The starting design is a 63-residue helical minibinder that lies against its target, a bacterial rhodanese domain-containing protein, mainly through its third helix. Every structure and outcome described here is computed, and none comes from a binding measurement.

Target sequence: MEPTIICDELFMRLGDEDVLVLDCRDAMDWERFEIHIPGALRMTASEIARDLGMLPDDELIVLCGTTQDCADIRRICRVLRLRGRNAVCLAGGLHAWVTGGYPTERHARAPSHAHR

Starting design: MISESEKFEEIREILREIVESGPKISTTELIVLLSSLGIDESDYYKFIFFWRRLIKKKKREKK

Folding the sequences together gives this model.
Amino acid sequence: MEPTIICDELFMRLGDEDVLVLDCRDAMDWERFEIHIPGALRMTASEIARDLGMLPDDELIVLCGTTQDCADIRRICRVLRLRGRNAVCLAGGLHAWVTGGYPTERHARAPSHAHR
Amino acid sequence: MISESEKFEEIREILREIVESGPKISTTELIVLLSSLGIDESDYYKFIFFWRRLIKKKKREKK
């Protein structure tokens, strides 16, 4: 059982300099649902595994998947904790965040998508 | 002709200059800057973590 943070607790900590939210949704979910938790950084589970050494060791790392039962997110959370990072999973993922009415941001988009 | 690693190093130098003598910027403003410099979205995290480490280092040195 990986540790979790509930939406209400994350909401109270939005904007804290010692909290890092990683949006780990796969490419299809990221592209189709163009909102994210305010300030979240896009980084997939495979990118986390590849570039783990870049992640801070002095911040709470919140992993956000699409839903609460994403095995890849739970696995990478366990890996991060074994490597000394303070990582937790967002309980219920982005789905819980959105259905709970918490604030969202839209993805920043390169002009090439609007070129058509 | 400039390689990807040379481009990334140039961008890291730009970020150092912003941290040392530029205005404070948000993570959102940093993303806009990276996009304007032609960085692909899949590479943003590499620069955002570099930038975050620079900010932390500057805060330690300020005290």

On binder helix 3, Y45, I48 and F49 cover a hydrophobic patch that includes target L41, M43 and M54. Further along, binder R52, K56 and K59 form salt bridges with an acidic cluster of target E17, D58 and E59. Binder E41 hydrogen-bonds to target W30, and I31 on binder helix 2 rests against target A108.

Each variant is compared with the parent sequence, meaning the best design so far. All substitutions are in the binder.

## Variant 1: K46G

Q: K46 on helix 3 lies against target M54. What follows from K46G?

A: The result is a predicted loss, and the parent sequence stays. The variant cannot be placed reliably on the target. Glycine removes the side chain that covers M54 and may also loosen the helix.

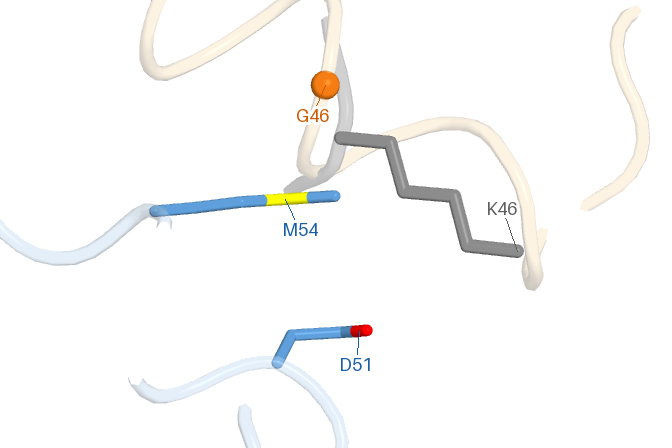
K46G near target D51 and M54, with the old side chain in gray, the new residue in orange and target residues in blue. Each close-up shows one of several predicted models, with close polar atoms joined by dashes; the discussion ignores those that don't recur across predictions.

## Variant 2: R52H and K56E

Q: On helix 3, R52 forms a salt bridge with target E59, and K56 with both D58 and E59. How do R52H and K56E fare?

A: They bring a large predicted loss and are dropped. No dependable binding arrangement emerges. Histidine is mostly neutral and glutamate is negative, so together they probably replace attraction to this acidic loop with repulsion.

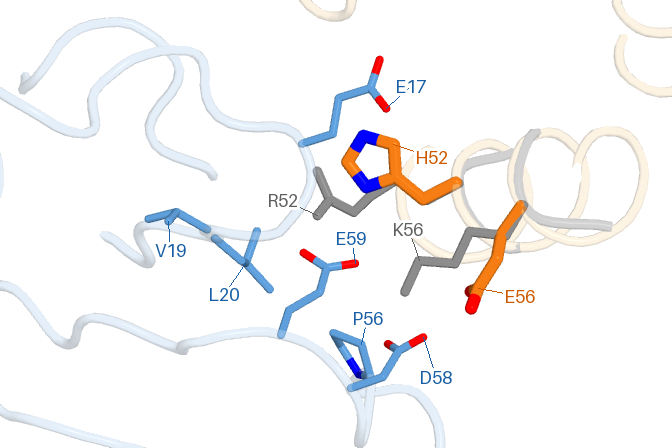
R52H and K56E, laid onto the earlier design's pose, beside target E17, D58 and E59.

## Variant 3: S35A

Q: S35 on helix 2 just grazes target A110. What does S35A do?

A: The prediction is essentially unchanged, so serine stays. Alanine settles against A110, but that small nonpolar contact apparently adds little.

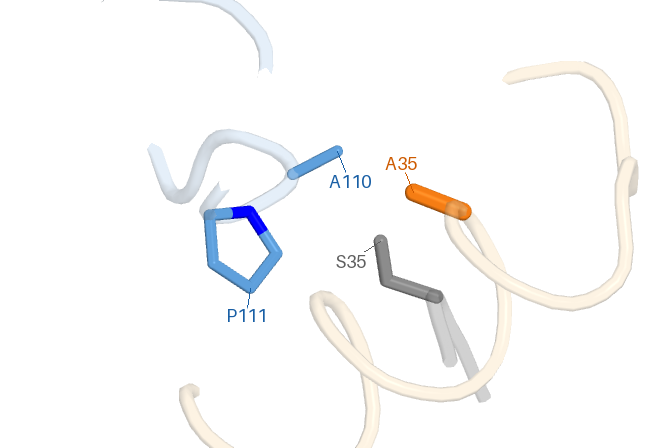
S35A beside target A110 and P111.

## Variant 4: W51Y

Q: W51 on helix 3 has no lasting contact with the target. What is the effect of W51Y?

A: It comes out about level and is not kept. Tyrosine does not engage the target either, which probably explains why either ring serves.

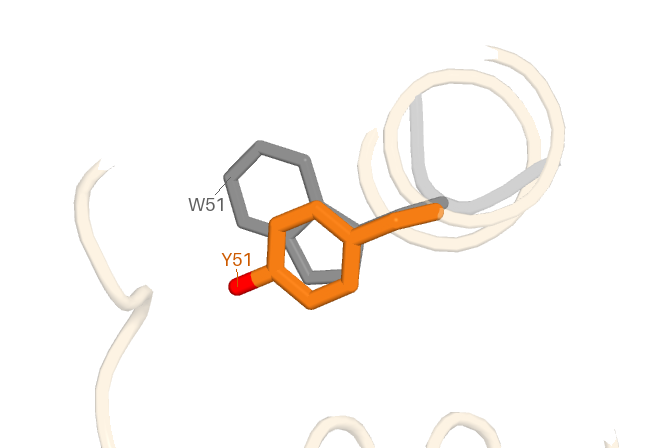
W51Y, with no target residue close enough to draw.

## Variant 5: I48V

Q: I48 on helix 3 leans on target L41. How does I48V compare?

A: A predicted gain makes this the new parent sequence. Valine still meets L41, and binder R52 adds a hydrogen bond to the backbone of target E17. Trimming one carbon may let the helix seat more comfortably.

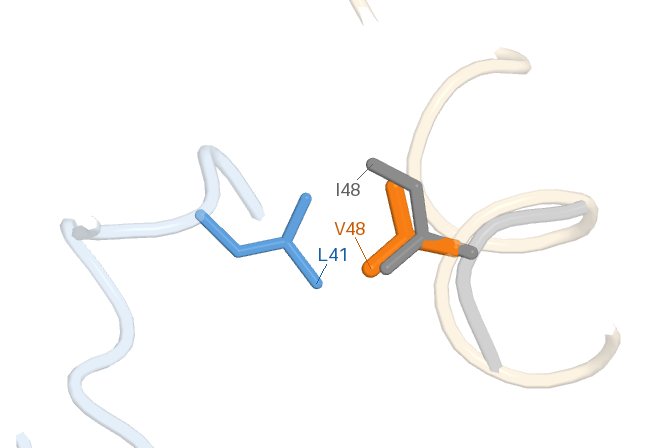
I48V against target L41.

## Variant 6: S35A, S42G and K58R

Q: S35 brushes target R109 and A110. On helix 3, S42 brushes target E47, while K58 has no stable partner. What comes of S35A, S42G and K58R?

A: Little changes in the prediction, and none is retained. A35 and G42 remain marginal contacts. Binder R52 gains a hydrogen bond to the target V19 backbone while binder E41 loses its bond to target W30, changes that may offset each other.

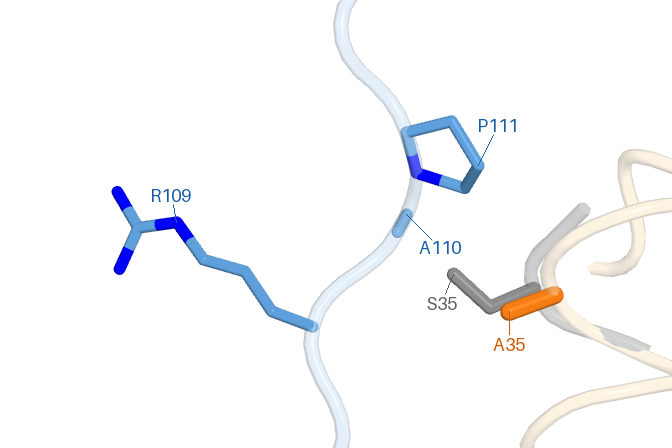
S35A near target R109, A110 and P111.

## Variant 7: F49I

Q: F49 on helix 3 nestles among target L20, L41, M43, M54, L55 and P56. What happens with F49I?

A: The outcome is roughly neutral, and phenylalanine stays. Isoleucine reaches only L41 and M54. Binder R52 loses its bond to the target E17 backbone, while binder R60 gains a salt bridge to target D58. That bridge may compensate, but the contacts do not clearly explain the tolerance.

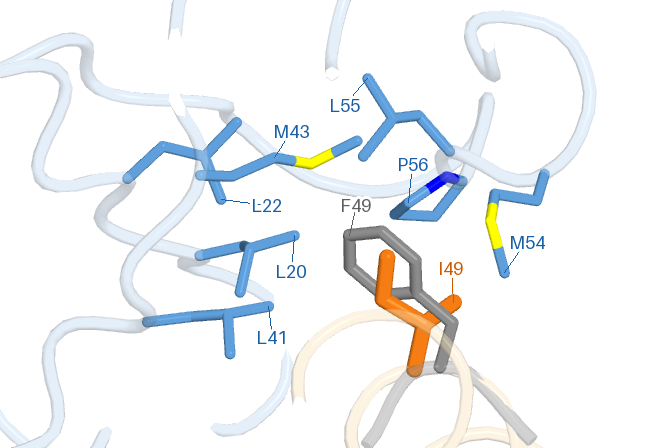
F49I in the patch around target L41, M43 and M54.

## Variant 8: Y45L and K46Y

Q: Y45 contacts target L41, M43, E47, D51 and M54 and hydrogen-bonds to R50 and D51. Its neighbour K46 also meets target M54. Where do Y45L and K46Y lead?

A: A large predicted loss rules the pair out. The binder's placement becomes uncertain. Leucine lacks tyrosine's ring and hydroxyl, a plausible cause, though replacing K46 may contribute.

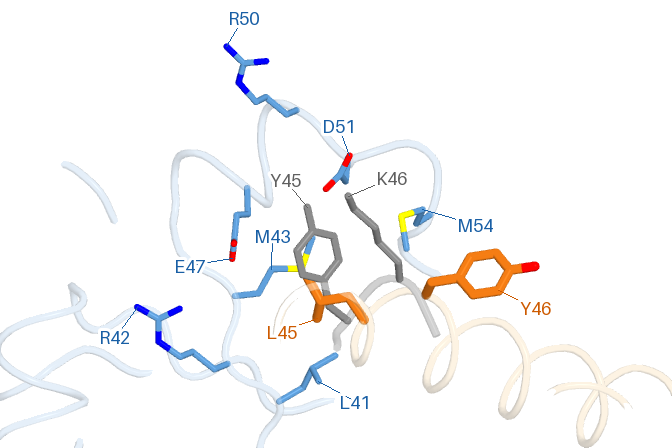
Y45L and K46Y near target M43, R50, D51 and M54.

## Variant 9: Y45L and F49I

Q: Y45 and F49 sit a turn apart, both over target L41, M43 and M54. What if Y45L is paired with F49I?

A: The predicted loss is again large, and the parent sequence stands. No trustworthy complex is found. Since F49I alone is tolerated, suspicion falls on Y45L, or on shrinking both aromatic side chains at once.

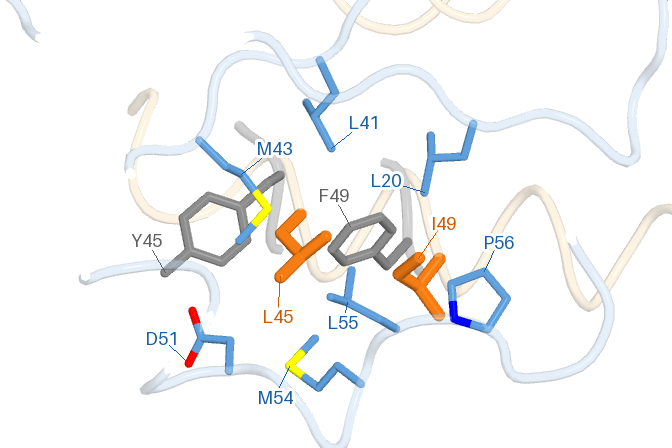
Y45L and F49I over target L41, M43, D51 and M54.

## Variant 10: S42F and R53G

Q: On helix 3, S42 lightly touches target E47, and R53 skims target M54. How do S42F and R53G turn out?

A: They give a predicted loss and are set aside. F42 reaches target A27 and R42, G53 makes no lasting contact, and binder K46 comes close to the like-charged target R50. That repulsion, or glycine's flexibility, could outweigh the added packing.

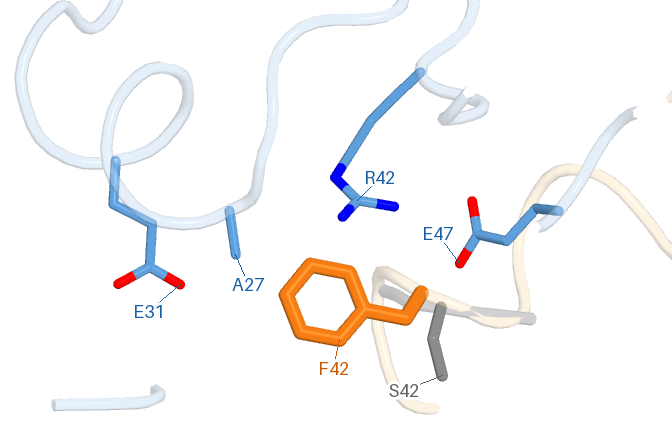
S42F among target A27, E31, R42 and E47.

## Variant 11: V32T and K56H

Q: V32 on helix 2 has no regular target partner, whereas K56 pairs with target D58 and E59. What do V32T and K56H bring?

A: A loss is predicted, so neither is kept. T32 stays unengaged, and H56 hydrogen-bonds to target E59 without forming salt bridges. Binder R60 picks up target D58 and binder F49 reaches target L22, but binder Y45 leaves target M54. The missing positive charge is a likely contributor.

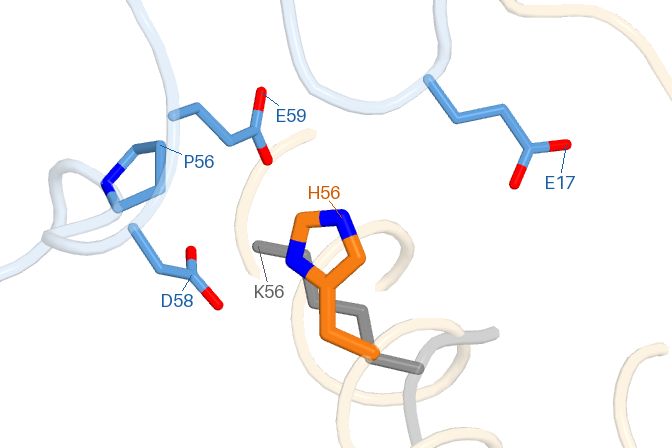
K56H beside target E17, P56, D58 and E59.

## Variant 12: S35V and S36E

Q: On helix 2, S35 grazes target R109 and A110, and S36 holds no contact. What results from S35V and S36E?

A: The pair yields a predicted gain and enters the parent sequence. V35 rests against R109 and A110, and binder T28 now meets target E105. E36 has no steady partner, so valine's larger nonpolar surface is a plausible reason, though neither substitution is tested alone.

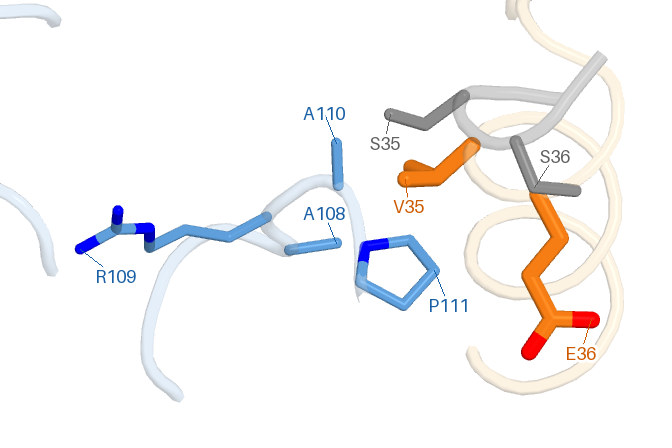
S35V and S36E along target A108 to P111.

## Variant 13: I11A, T27N and Y44I

Q: T27 on helix 2 only skims target G39. Neither I11 on helix 1 nor Y44 on helix 3 consistently meets the target. How do I11A, T27N and Y44I perform?

A: With a predicted gain, all three join the parent sequence. N27 lies against target G39, and both N27 and binder T28 hydrogen-bond to its backbone. Binder I31 now meets target L41, which I44 brushes. A11 stays unengaged, and binder Y45 loses target M54. Better anchoring of helix 2 may explain the gain, but the credit belongs to the set.

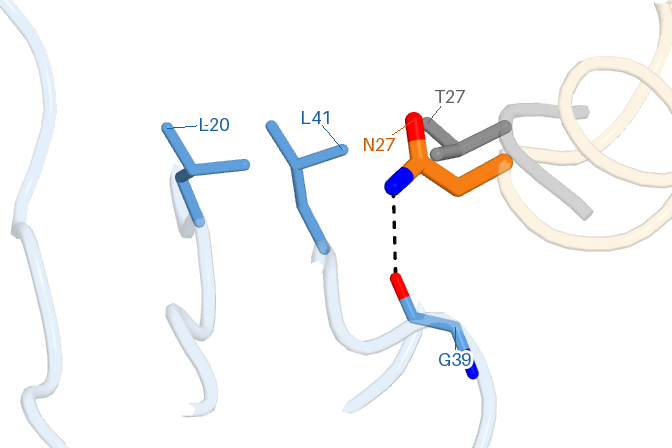
T27N near target L20, G39 and L41.

## Variant 14: T28S, I31T and K57E

Q: T28 hydrogen-bonds to target G39 and E105 and lies against the latter. Binder I31 covers target L41, while K57 on helix 3 has no stable partner. What about T28S, I31T and K57E?

A: This set shows a predicted loss and is discarded. S28 keeps the hydrogen bonds without the packing, T31 merely grazes target A108, and E57 stays unengaged. Binder K46 nears target R50, and binder K56 sits less snugly on target E59. Reduced nonpolar contact from helix 2 is one likely cost.

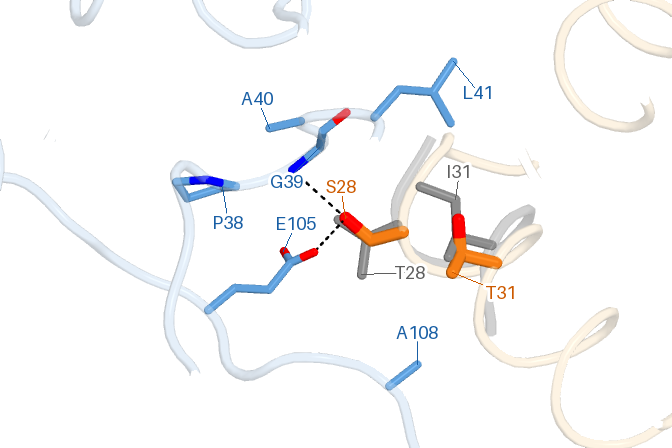
T28S and I31T near target G39, L41, E105 and A108.

## Variant 15: I44L

Q: I44 makes only glancing contact with target L41. What does I44L change?

A: It produces a predicted loss, so isoleucine remains. Leucine also brushes L41, but binder I31 loses that residue and binder V35 loses target A108. Side-chain shape here may help position helix 2.

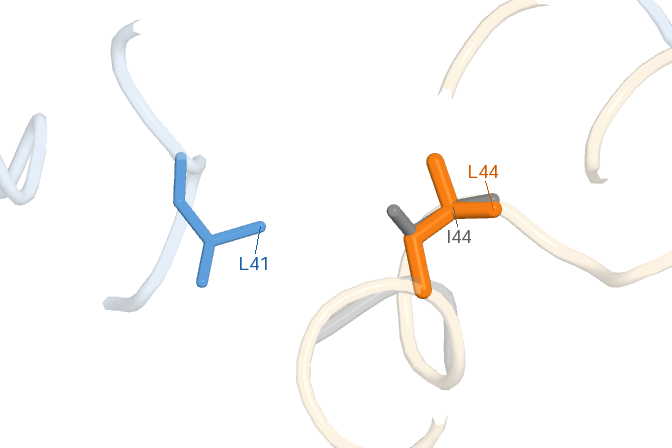
I44L beside target L41.

## Variant 16: E10K and I18L

Q: E10 and I18 on helix 1 have no persistent target contacts. What follows from E10K and I18L?

A: The prediction holds about steady, and the parent sequence is retained. Neither new residue engages the target, consistent with helix 1 lying outside the interface.

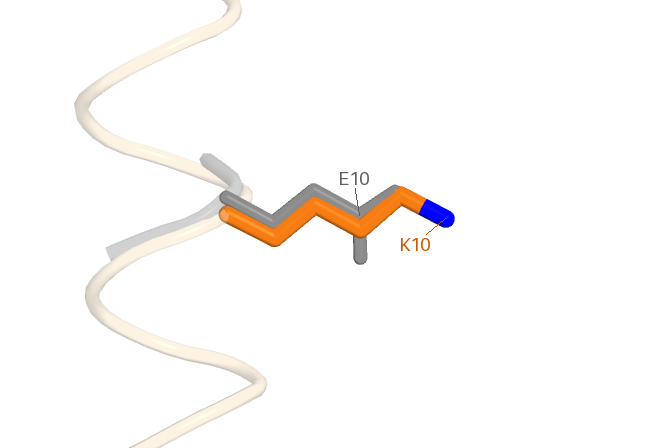
E10K, with no target residue near enough to show.

## Variant 17: K24F, E36K and F49L

Q: In the current parent sequence, loop residue K24 pairs with target E17, binder E36 lies against target P111, and binder F49 fills the hydrophobic patch. How do K24F, E36K and F49L fare?

A: Together they cause a predicted loss and go no further. F24 and K36 hold no target contact, L49 misses target L20 and P56, and binder I31 slips off target L41. Several of these losses may add up.

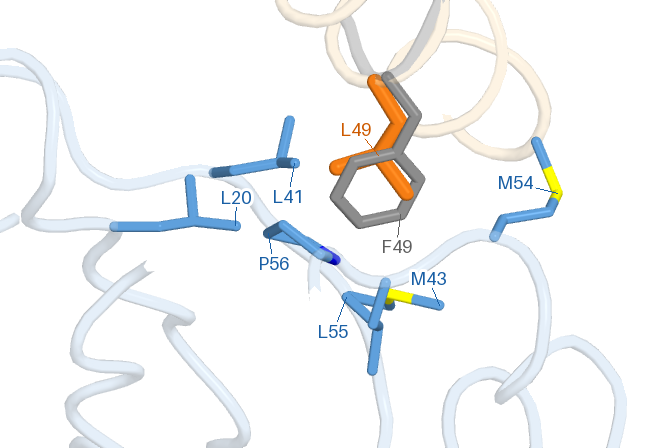
F49L among target L20, L41, M43, M54, L55 and P56.

## Variant 18: V35W, V48I and K59N

Q: V35 lies along target A108 to A110, V48 meets target L41, and K59 forms a salt bridge with target E17. What comes of V35W, V48I and K59N?

A: The variant is rejected with a large predicted loss. W35 extends to target P111, I48 still meets L41, and N59 offers E17 only a hydrogen bond. Binder I31 gains target A108, but binder N27 loses its packing against target G39, and binder T28 its bonds to target G39 and E105. Tryptophan may displace helix 2, while the other substitutions remove a charge and undo an earlier gain.

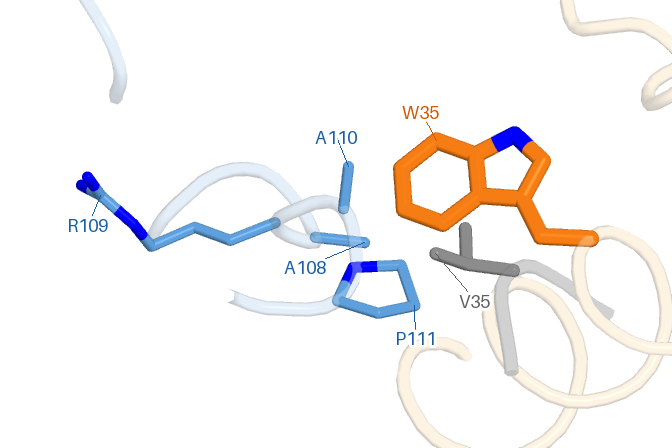
V35W against target A108 to P111.

## Variant 19: Y45V, K56P and K59R

Q: Y45 covers target L41 and M43 and hydrogen-bonds to R50 and D51. Binder K56 pairs with target D58 and E59, and binder K59 with target E17. What do Y45V, K56P and K59R do?

A: A large predicted loss leaves the parent sequence in place. The binder finds no well-defined position. Valine cannot reproduce tyrosine's reach or hydroxyl, and proline removes a charge and probably distorts helix 3, though their effects cannot be separated.

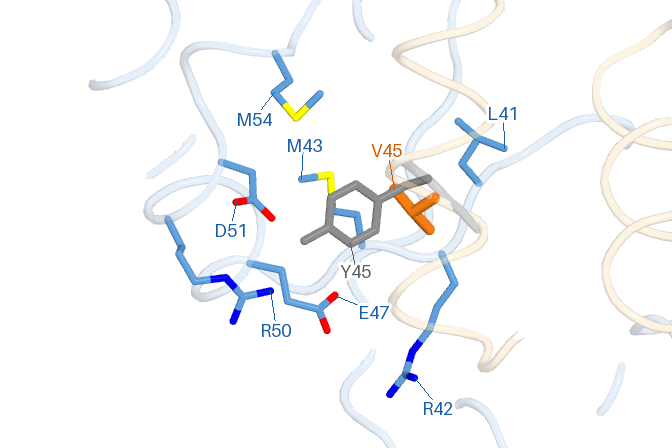
Y45V near target L41, M43, E47, R50 and D51.

## The resulting design

The best design overall is variant 13, which carries I11A, T27N, S35V, S36E, Y44I and I48V. It shows a large predicted gain over the start, with a confidently modelled interface.

Final sequence: MISESEKFEEAREILREIVESGPKISNTELIVLLVELGIDESDIYKFVFFWRRLIKKKKREKK

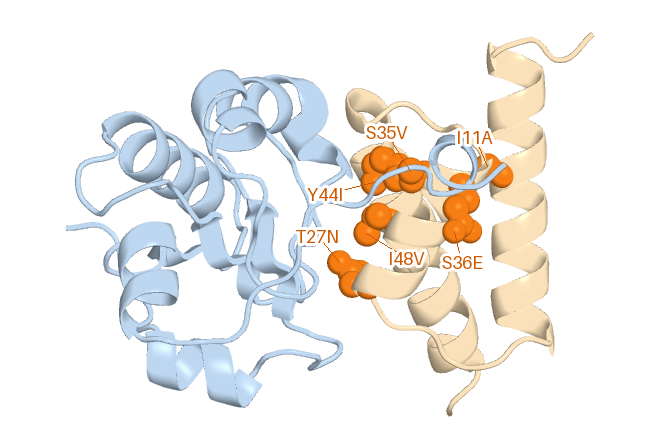
The final complex, with the target pale blue, the binder pale orange and side chains that differ from the start as orange spheres.

## What this target wants

The predictions favor a helix that covers the hydrophobic patch around target L41, M43 and M54 and presents positive charges to target E17, D58 and E59. Tyrosine suits binder position 45, combining packing with hydrogen bonds. Every variant replacing it suffers a large predicted loss, although each also carries other substitutions. Position 48 prefers valine to isoleucine, and position 49 accepts isoleucine, though phenylalanine covers more surface. Binder K46 lies on target M54, while binder K24, R52, K56 and K59 supply the salt bridges.

On binder helix 2, the favored combination has N27 and T28 bonding to the target G39 backbone, a nonpolar I31 over target L41, and a compact V35 against target A108 to A110. Isoleucine at binder position 44 appears to support this arrangement better than leucine.

The predictions argue against glycine at binder position 46. Less directly, through combined substitutions, they also argue against an aliphatic residue at 45, a bulky ring at 35, proline in helix 3, and neutral or acidic residues facing the target's acidic cluster.